Tuning a nanobody against a bacterial DUF1905 protein

Our target is a bacterial DUF1905 domain-containing protein: MTSKITSGPYSKYKFRGHVWKHKGHGGWFFVTLPRSLSLKIRKDHGLSEEGWGRLKATAKLGKTSWATAIWYDSKVQSYLLPLKASVRRFEGIESKAIVSLELKFEMADRQ

Our starting binder is a nanobody: EVQLVESGGGLVQAGGSLRLSCAASGFTFSGAAKTWYRQAPGKEREWVAAINPSGYTRYADSVKGRFTISRDNSKNTVYLQMNSLKPEDTAVYYCNVEADSYYDPFADYWGQGTQVTVSS

The predicted pose of the binder on its target:
Amino acid sequence: MTSKITSGPYSKYKFRGHVWKHKGHGGWFFVTLPRSLSLKIRKDHGLSEEGWGRLKATAKLGKTSWATAIWYDSKVQSYLLPLKASVRRFEGIESKAIVSLELKFEMADRQ
Amino acid sequence: EVQLVESGGGLVQAGGSLRLSCAASGFTFSGAAKTWYRQAPGKEREWVAAINPSGYTRYADSVKGRFTISRDNSKNTVYLQMNSLKPEDTAVYYCNVEADSYYDPFADYWGQGTQVTVSS
Repeated sequence: MTSKITSGPYSKYKFRGHVWKHKGHGGWFFVTLPRSLSLKIRKDHGLSEEGWGRLKATAKLGKTSWATAIWYDSKVQSYLLPLKASVRRFEGIESKAIVSLELKFEMADRQ
Repeated sequence: EVQLVESGGGLVQAGGSLRLSCAASGFTFSGAAKTWYRQAPGKEREWVAAINPSGYTRYADSVKGRFTISRDNSKNTVYLQMNSLKPEDTAVYYCNVEADSYYDPFADYWGQGTQVTVSS
């Protein structure tokens, strides 16, 4: 059941994703959001994208919440979420794991 | 601006102890994860001990039971107590602070490092 309920200053989305390691850049780790969820997020919040197409978010994985951003990758029509080393260390996350994540976005200034 | 300064390194005999300090300035300490890393000559930098904003700690297997990370938020300082030191602990030790930032989610800060040398 999708149940995005927007009654305050933010929108909240939950999903599961596969953790992968980026080649060649110090081993940065990411989760690719599901394509259907990425399209929904972009419809709901795409006008808030800044810089290189990034969208500010608060992420939660297990017991850890952190300020972050996601970036739209047009080649896969999905957002990418970075996973910091500290989050992976404290939550016990390895490459190729499947994780459950929650993302919160502030609503745009317009109603 | 964030600045990190490590201190407390030196030469010590195997089995000895050292306490490293990392003093931070230019940011709020409460929201940042802190990690000690080390790099021996010719080796890749590796993490050693970490403490998250809630105070929970994690350790690399090679130092478990010998090293203790702690912090003093009132002094913006993180510590590494190193006991039962071995020659293989010889390295430059660095502190690392990850920013909790919407603007650059990979932003982190590094000190210049402090040398620890353990002789047999």

The site runs from the target's strands around Lys56, Ala67 and Trp71, through Lys84, to a helix bearing Ser86, Arg89 and Phe90. The binder's CDR3 lies over the strands and reaches Ser86, while its CDR2 gathers around Phe90. Numbering is sequential along each chain, not by an antibody scheme.

All structures and binding effects here are computed, not measured. Each trial builds on the current lead, initially the starting binder, and only improvements carry forward.

1. With Y103D+P105I, the current lead is predicted to be roughly matched as a binder. In CDR3, Asp103 turns tyrosine's hydrogen bond to target Lys56 into a salt bridge, and Ile105 trades target Pro82 for Ala69. Binder Asp100, however, loses its salt bridge to target Lys84, so gains and losses may cancel.

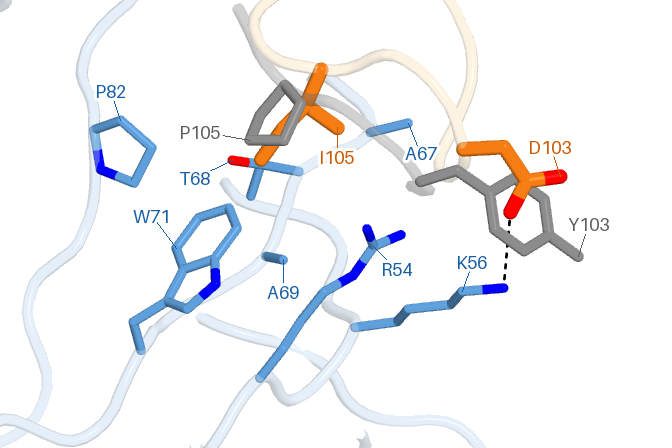
Y103D+P105I near target Lys56, Thr68 and Trp71, with old side chains gray, new ones orange and target residues blue. In every panel, a dashed line is a polar contact in that particular model; a bond that most other predictions lack is treated as absent in the text.

2. Once I51V+Y103P is made, the binder is expected to grip far more loosely. Ile51 in CDR2 only grazes target Phe90, whereas Tyr103 bonds to target Lys56. Proline cannot supply that side-chain bond and may distort CDR3, but with no reliable pose we cannot assign blame.

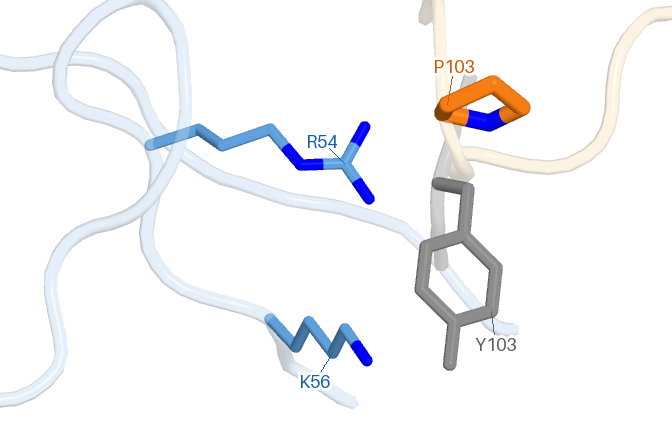
Y103P beside target Arg54 and Lys56.

3. Predicted affinity after E98N+S101M falls sharply. Glu98 in CDR3 hydrogen-bonds to both the side chain and backbone of target Ser86, while Ser101 merely brushes target Ala67 and Thr68. The variant finds no clear placement; the lost charge or the added bulk could be responsible.

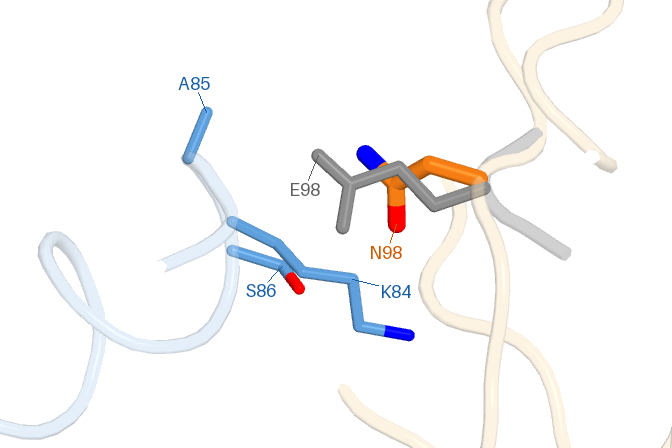
E98N, laid onto the earlier pose, near target Lys84 and Ser86.

4. For the complex, T35S+R58G is computed to be strongly affinity-reducing. Thr35 in CDR1 hardly meets the target, but Arg58 in CDR2 lies against target Phe90 and bonds to the backbone of Arg89. Glycine offers neither contact, a plausible reason why the pose becomes uncertain.

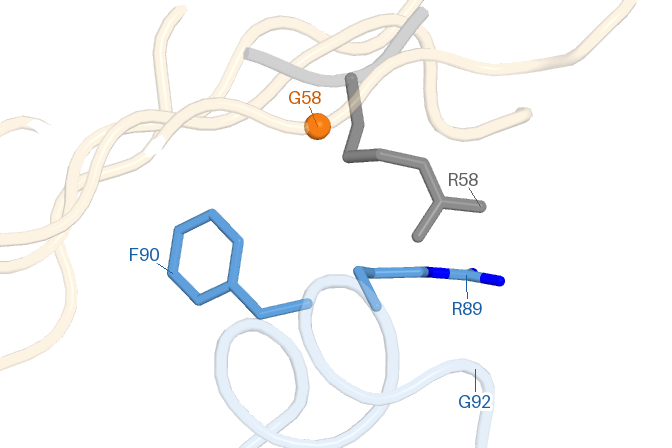
R58G beside target Arg89 and Phe90.

5. In the E98K variant, the binder's predicted hold is far weaker. This lone change ties the loss of a credible pose to position 98. Lysine cannot accept hydrogen bonds from target Ser86 as glutamate does, and it probably repels target Lys84.

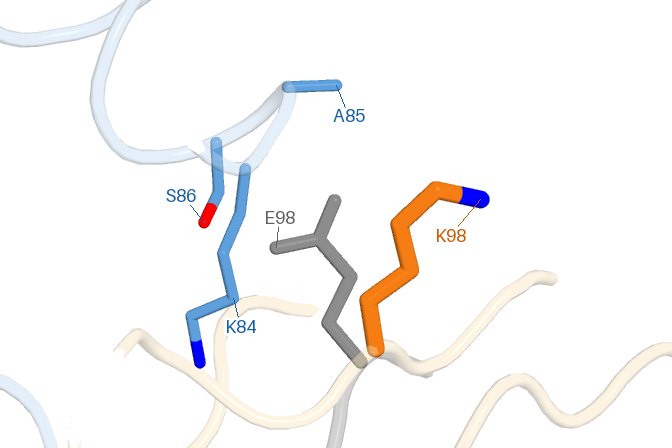
E98K, laid onto the earlier pose, near target Lys84 and Ser86.

6. If Y103I+P105A goes ahead, we expect the current lead to remain much the better binder. Isoleucine cannot repeat tyrosine's bond to target Lys56, and alanine offers less surface than proline to target Thr68, Trp71 and Pro82. Either might explain why no convincing complex emerges.

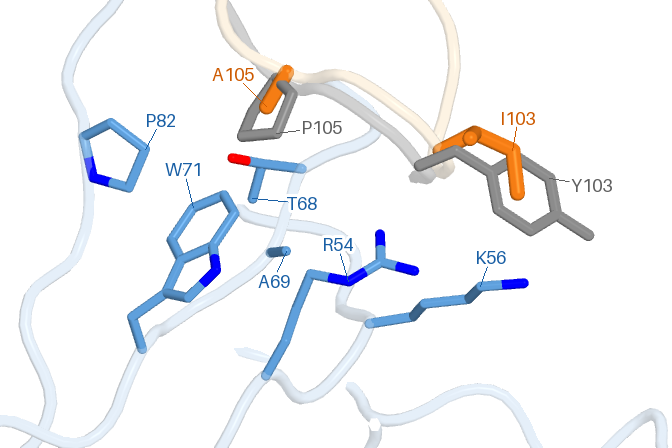
Y103I+P105A near target Lys56, Thr68, Trp71 and Pro82.

7. Once P53D+A99P is made, the modelled grip tightens. The contacts do not show why: position 53 in CDR2 has no lasting contact before or after, and Pro99 keeps alanine's backbone hydrogen bond to target Lys84. Proline may steady CDR3, but the pair is untested separately. Both changes carry forward.

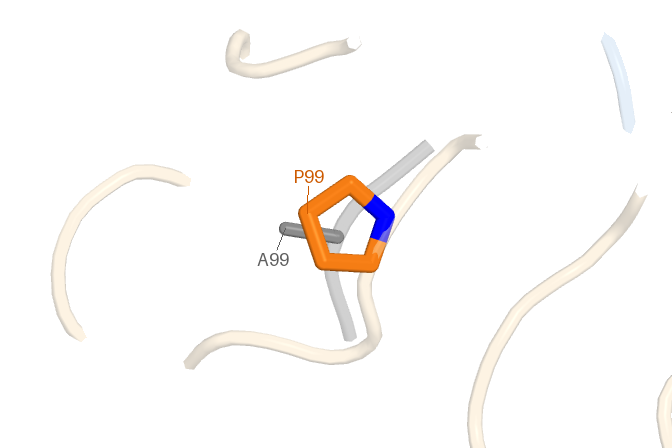
A99P, with no target residue close enough to draw.

8. Predicted affinity after N52T+D104L is greatly reduced. Asn52 in CDR2 rests on target Phe90, and Asp104 in CDR3 skims target Arg54. Branched threonine may fit poorly, or leucine may forfeit a useful charge; the pose is too doubtful to tell.

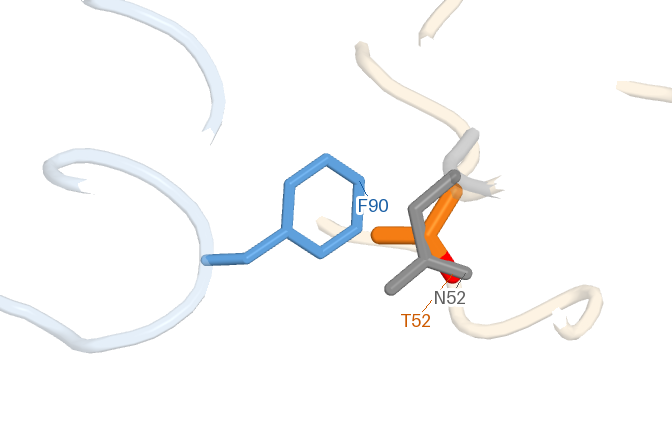
N52T, laid onto the earlier pose, beside target Phe90.

9. I51E+P105R is computed to be a strongly affinity-reducing pair, with no dependable pose. Both changes put charge where there was hydrocarbon. Ile51 has little target contact, but Pro105 sits on target Trp71 and Pro82, a patch that may suit compact nonpolar groups better than arginine.

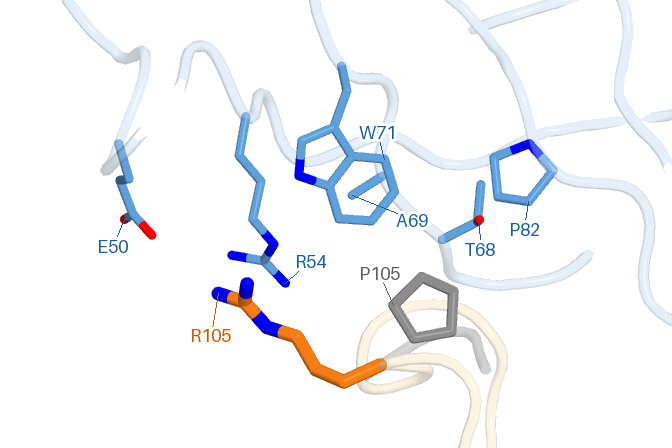
P105R, laid onto the earlier pose, near target Arg54, Trp71 and Pro82.

10. In the S101M+Y102I variant, the predicted hold is much weaker. Tyr102 in CDR3 spreads over target Lys56, Ala57 and Ala67 and hydrogen-bonds to Thr58. Isoleucine lacks both ring and hydroxyl, which could explain the unresolved pose, although Met101 also features in trial 3's loss.

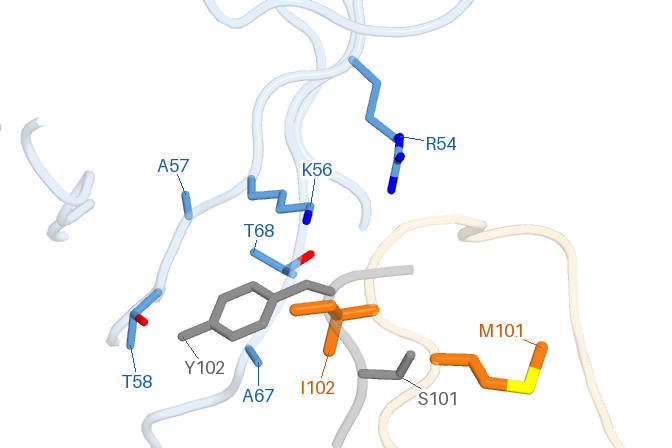
S101M+Y102I near target Lys56, Thr58 and Ala67.

11. With A33I+E98D, the current lead is predicted to be outperformed. In CDR1, alanine scarcely reaches target Ser86, whereas Ile33 packs against Thr64, Ser86 and Val87, apparently filling a gap. The shorter Asp98 keeps the charge and a hydrogen bond to target Ser86, though not the one to its backbone. Binder Asn52 and Asp53 gain hydrogen bonds along target Lys63 to Ser65, while binder Tyr37 loses one to target Arg89. We keep both changes, which share the credit.

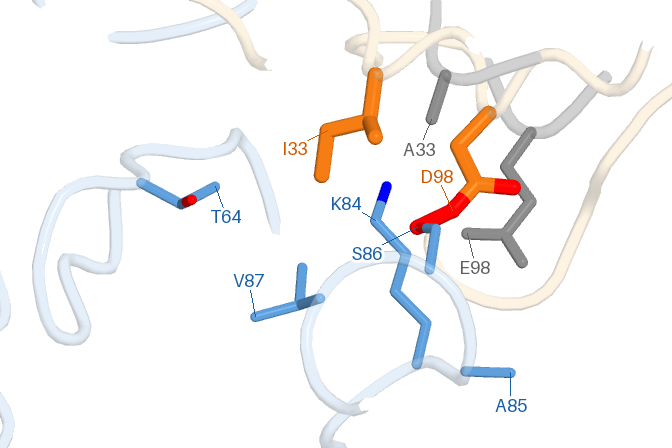
A33I+E98D near target Thr64, Lys84, Ser86 and Val87.

12. Once Y56M+S101E is made, the binder is expected to grip more loosely. Met56 in CDR2 still meets target Lys63 and Phe90, perhaps less snugly than a ring, and Glu101 finds no steady partner. Binder Asp98 and Asp100 also lose packing, so the cost may be spread along CDR3.

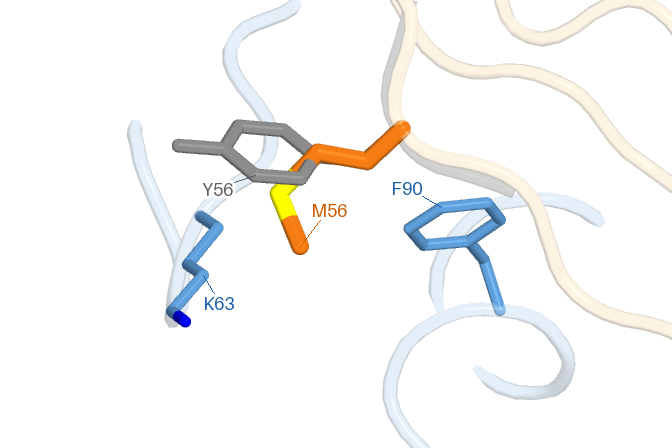
Y56M beside target Lys63 and Phe90.

13. Predicted affinity after R58Q+Y103T is reduced. Gln58 still lies on target Phe90 but lacks the hydrogen bond that arginine now makes to its backbone. Thr103 loses a backbone bond to target Arg54, and CDR3 sheds contacts near the target's N-terminus. Either change could contribute.

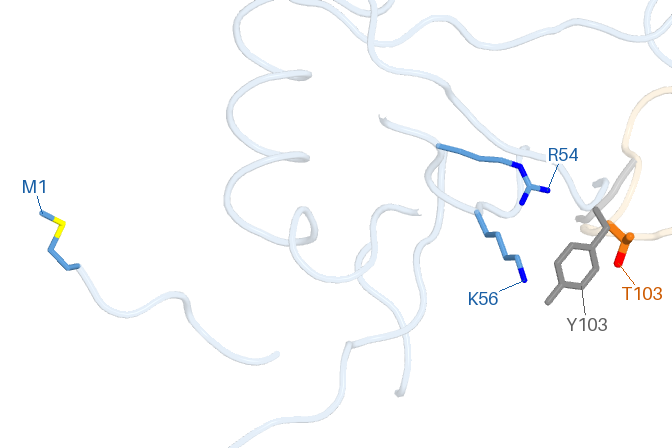
Y103T near target Met1, Arg54 and Lys56.

14. In the complex, N52Y+R58Y is predicted to reduce affinity heavily. Both original residues flank target Phe90, with Asn52 bonding to target Lys63 and Thr64, and Arg58 to the Phe90 backbone. No trustworthy pose appears, perhaps because the new rings crowd this corner and displace those bonds.

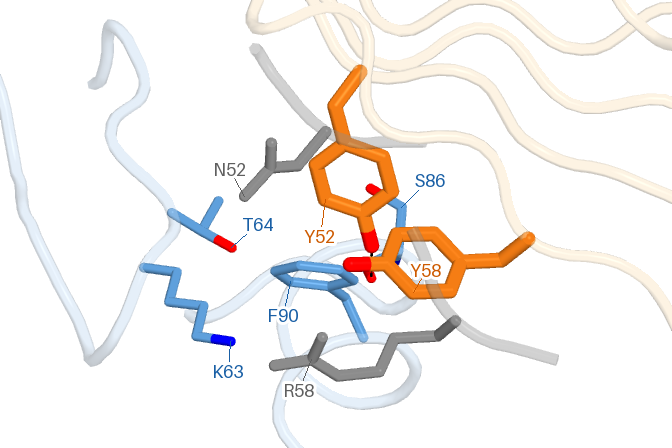
N52Y+R58Y near target Lys63, Thr64 and Phe90.

15. In the N52E+Y102N variant, the computed hold is far weaker, and the placement is unclear. Glutamate cannot donate a hydrogen bond to the target's Lys63 backbone as Asn52 does. Asn102, meanwhile, seems too small to cover Tyr102's footprint, which now extends to target Thr2 and Ser3.

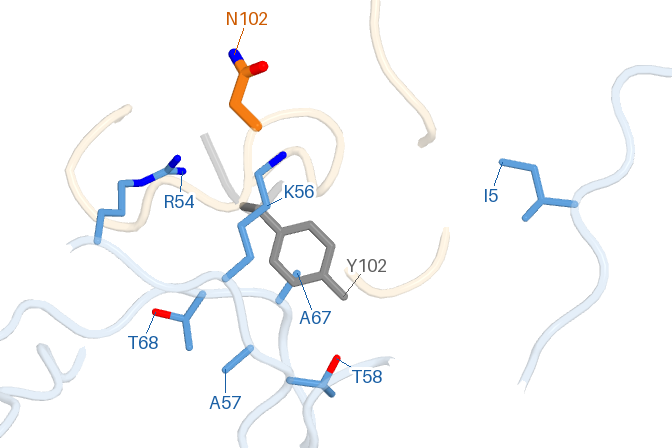
Y102N near target Lys56, Thr58, Ala67 and Thr68.

16. If D108T goes ahead, we expect the current lead to be surpassed. Neither residue at this CDR3 position holds a steady target contact, and elsewhere a little packing is even lost. The contacts do not explain the gain, which might reflect loop shape or charge. Thr108 carries forward.

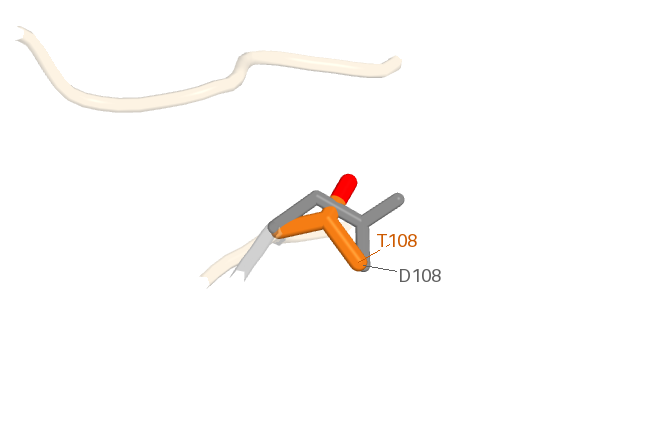
D108T, with no target residue close enough to draw.

17. Once D53L+F106L is made, the modelled grip loosens greatly. Leu53 loses aspartate's backbone bond to target Ser65 and its packing on Lys4 and Thr64. Leu106 in CDR3 keeps target Trp28 and Pro82 but misses Trp71, which phenylalanine reaches. Binder Asp100 also loses its salt bridge to target Lys4, so several losses probably add up.

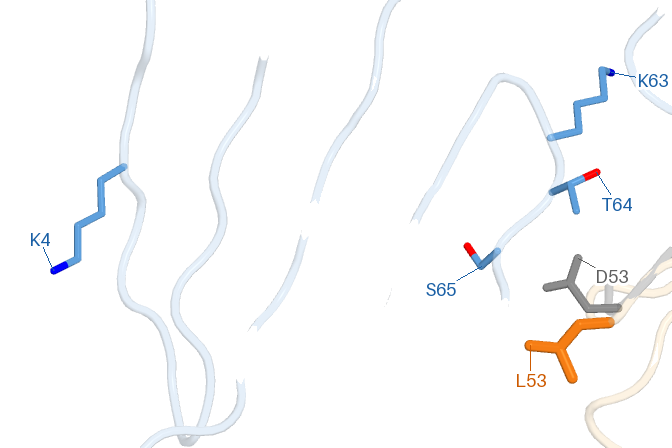
D53L near target Lys4, Thr64 and Ser65.

18. Predicted affinity after Y103T is essentially unchanged, so the current lead stays. Tyr103 by now only skirts the target, and threonine likewise just grazes target Arg54. This suggests that R58Q drives the loss in trial 13, although the lead differs there.

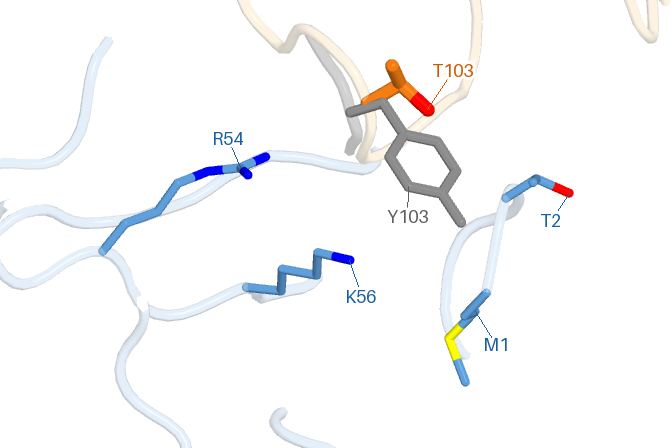
Y103T near target Met1, Thr2, Arg54 and Lys56.

The best design overall comes from trial 16 and carries A33I+P53D+E98D+A99P+D108T. It is predicted to bind far better than the start, with moderate confidence in the modelled interface.

Its sequence is: EVQLVESGGGLVQAGGSLRLSCAASGFTFSGAIKTWYRQAPGKEREWVAAINDSGYTRYADSVKGRFTISRDNSKNTVYLQMNSLKPEDTAVYYCNVDPDSYYDPFATYWGQGTQVTVSS

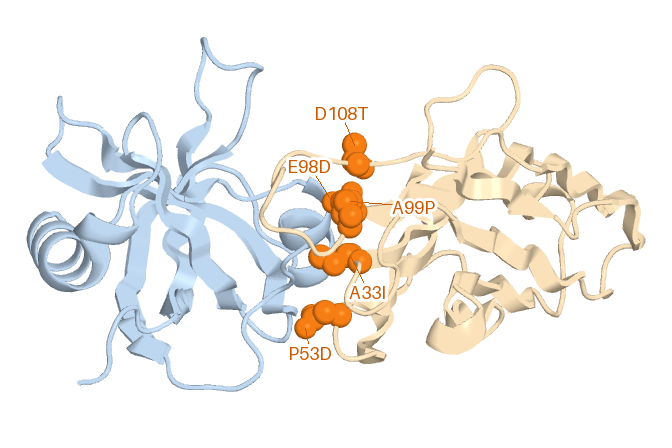
The final complex, with the target pale blue, the binder pale orange and side chains that differ from the start as orange spheres.

So what does this target want? Around its helix and neighbouring strand, the predictions favor a hydrophobic binder residue, Ile33, against target Thr64 and Ser86, and an acid at binder position 98 near target Lys84 and Ser86. They favor surrounding target Phe90 with binder Asn52, Tyr56 and Arg58, with Asn52 and Arg58 also donating hydrogen bonds to the target's backbone.

Across the rest of the site, they favor binder Asp53 and Asp100 near target Lys4, the broad ring of binder Tyr102 over target Lys56 and Ala67, and nonpolar binder residues at 105 and 106 against target Trp71. Pro99 and Thr108 are worth keeping without a clear contact explanation, and binder position 103 tolerates threonine.

They argue against lysine at binder position 98 and, less firmly because these changes come in pairs, against replacing Asn52 or Arg58, shrinking Tyr102 or Phe106, lengthening Ser101, or putting leucine at 53 or arginine at 105.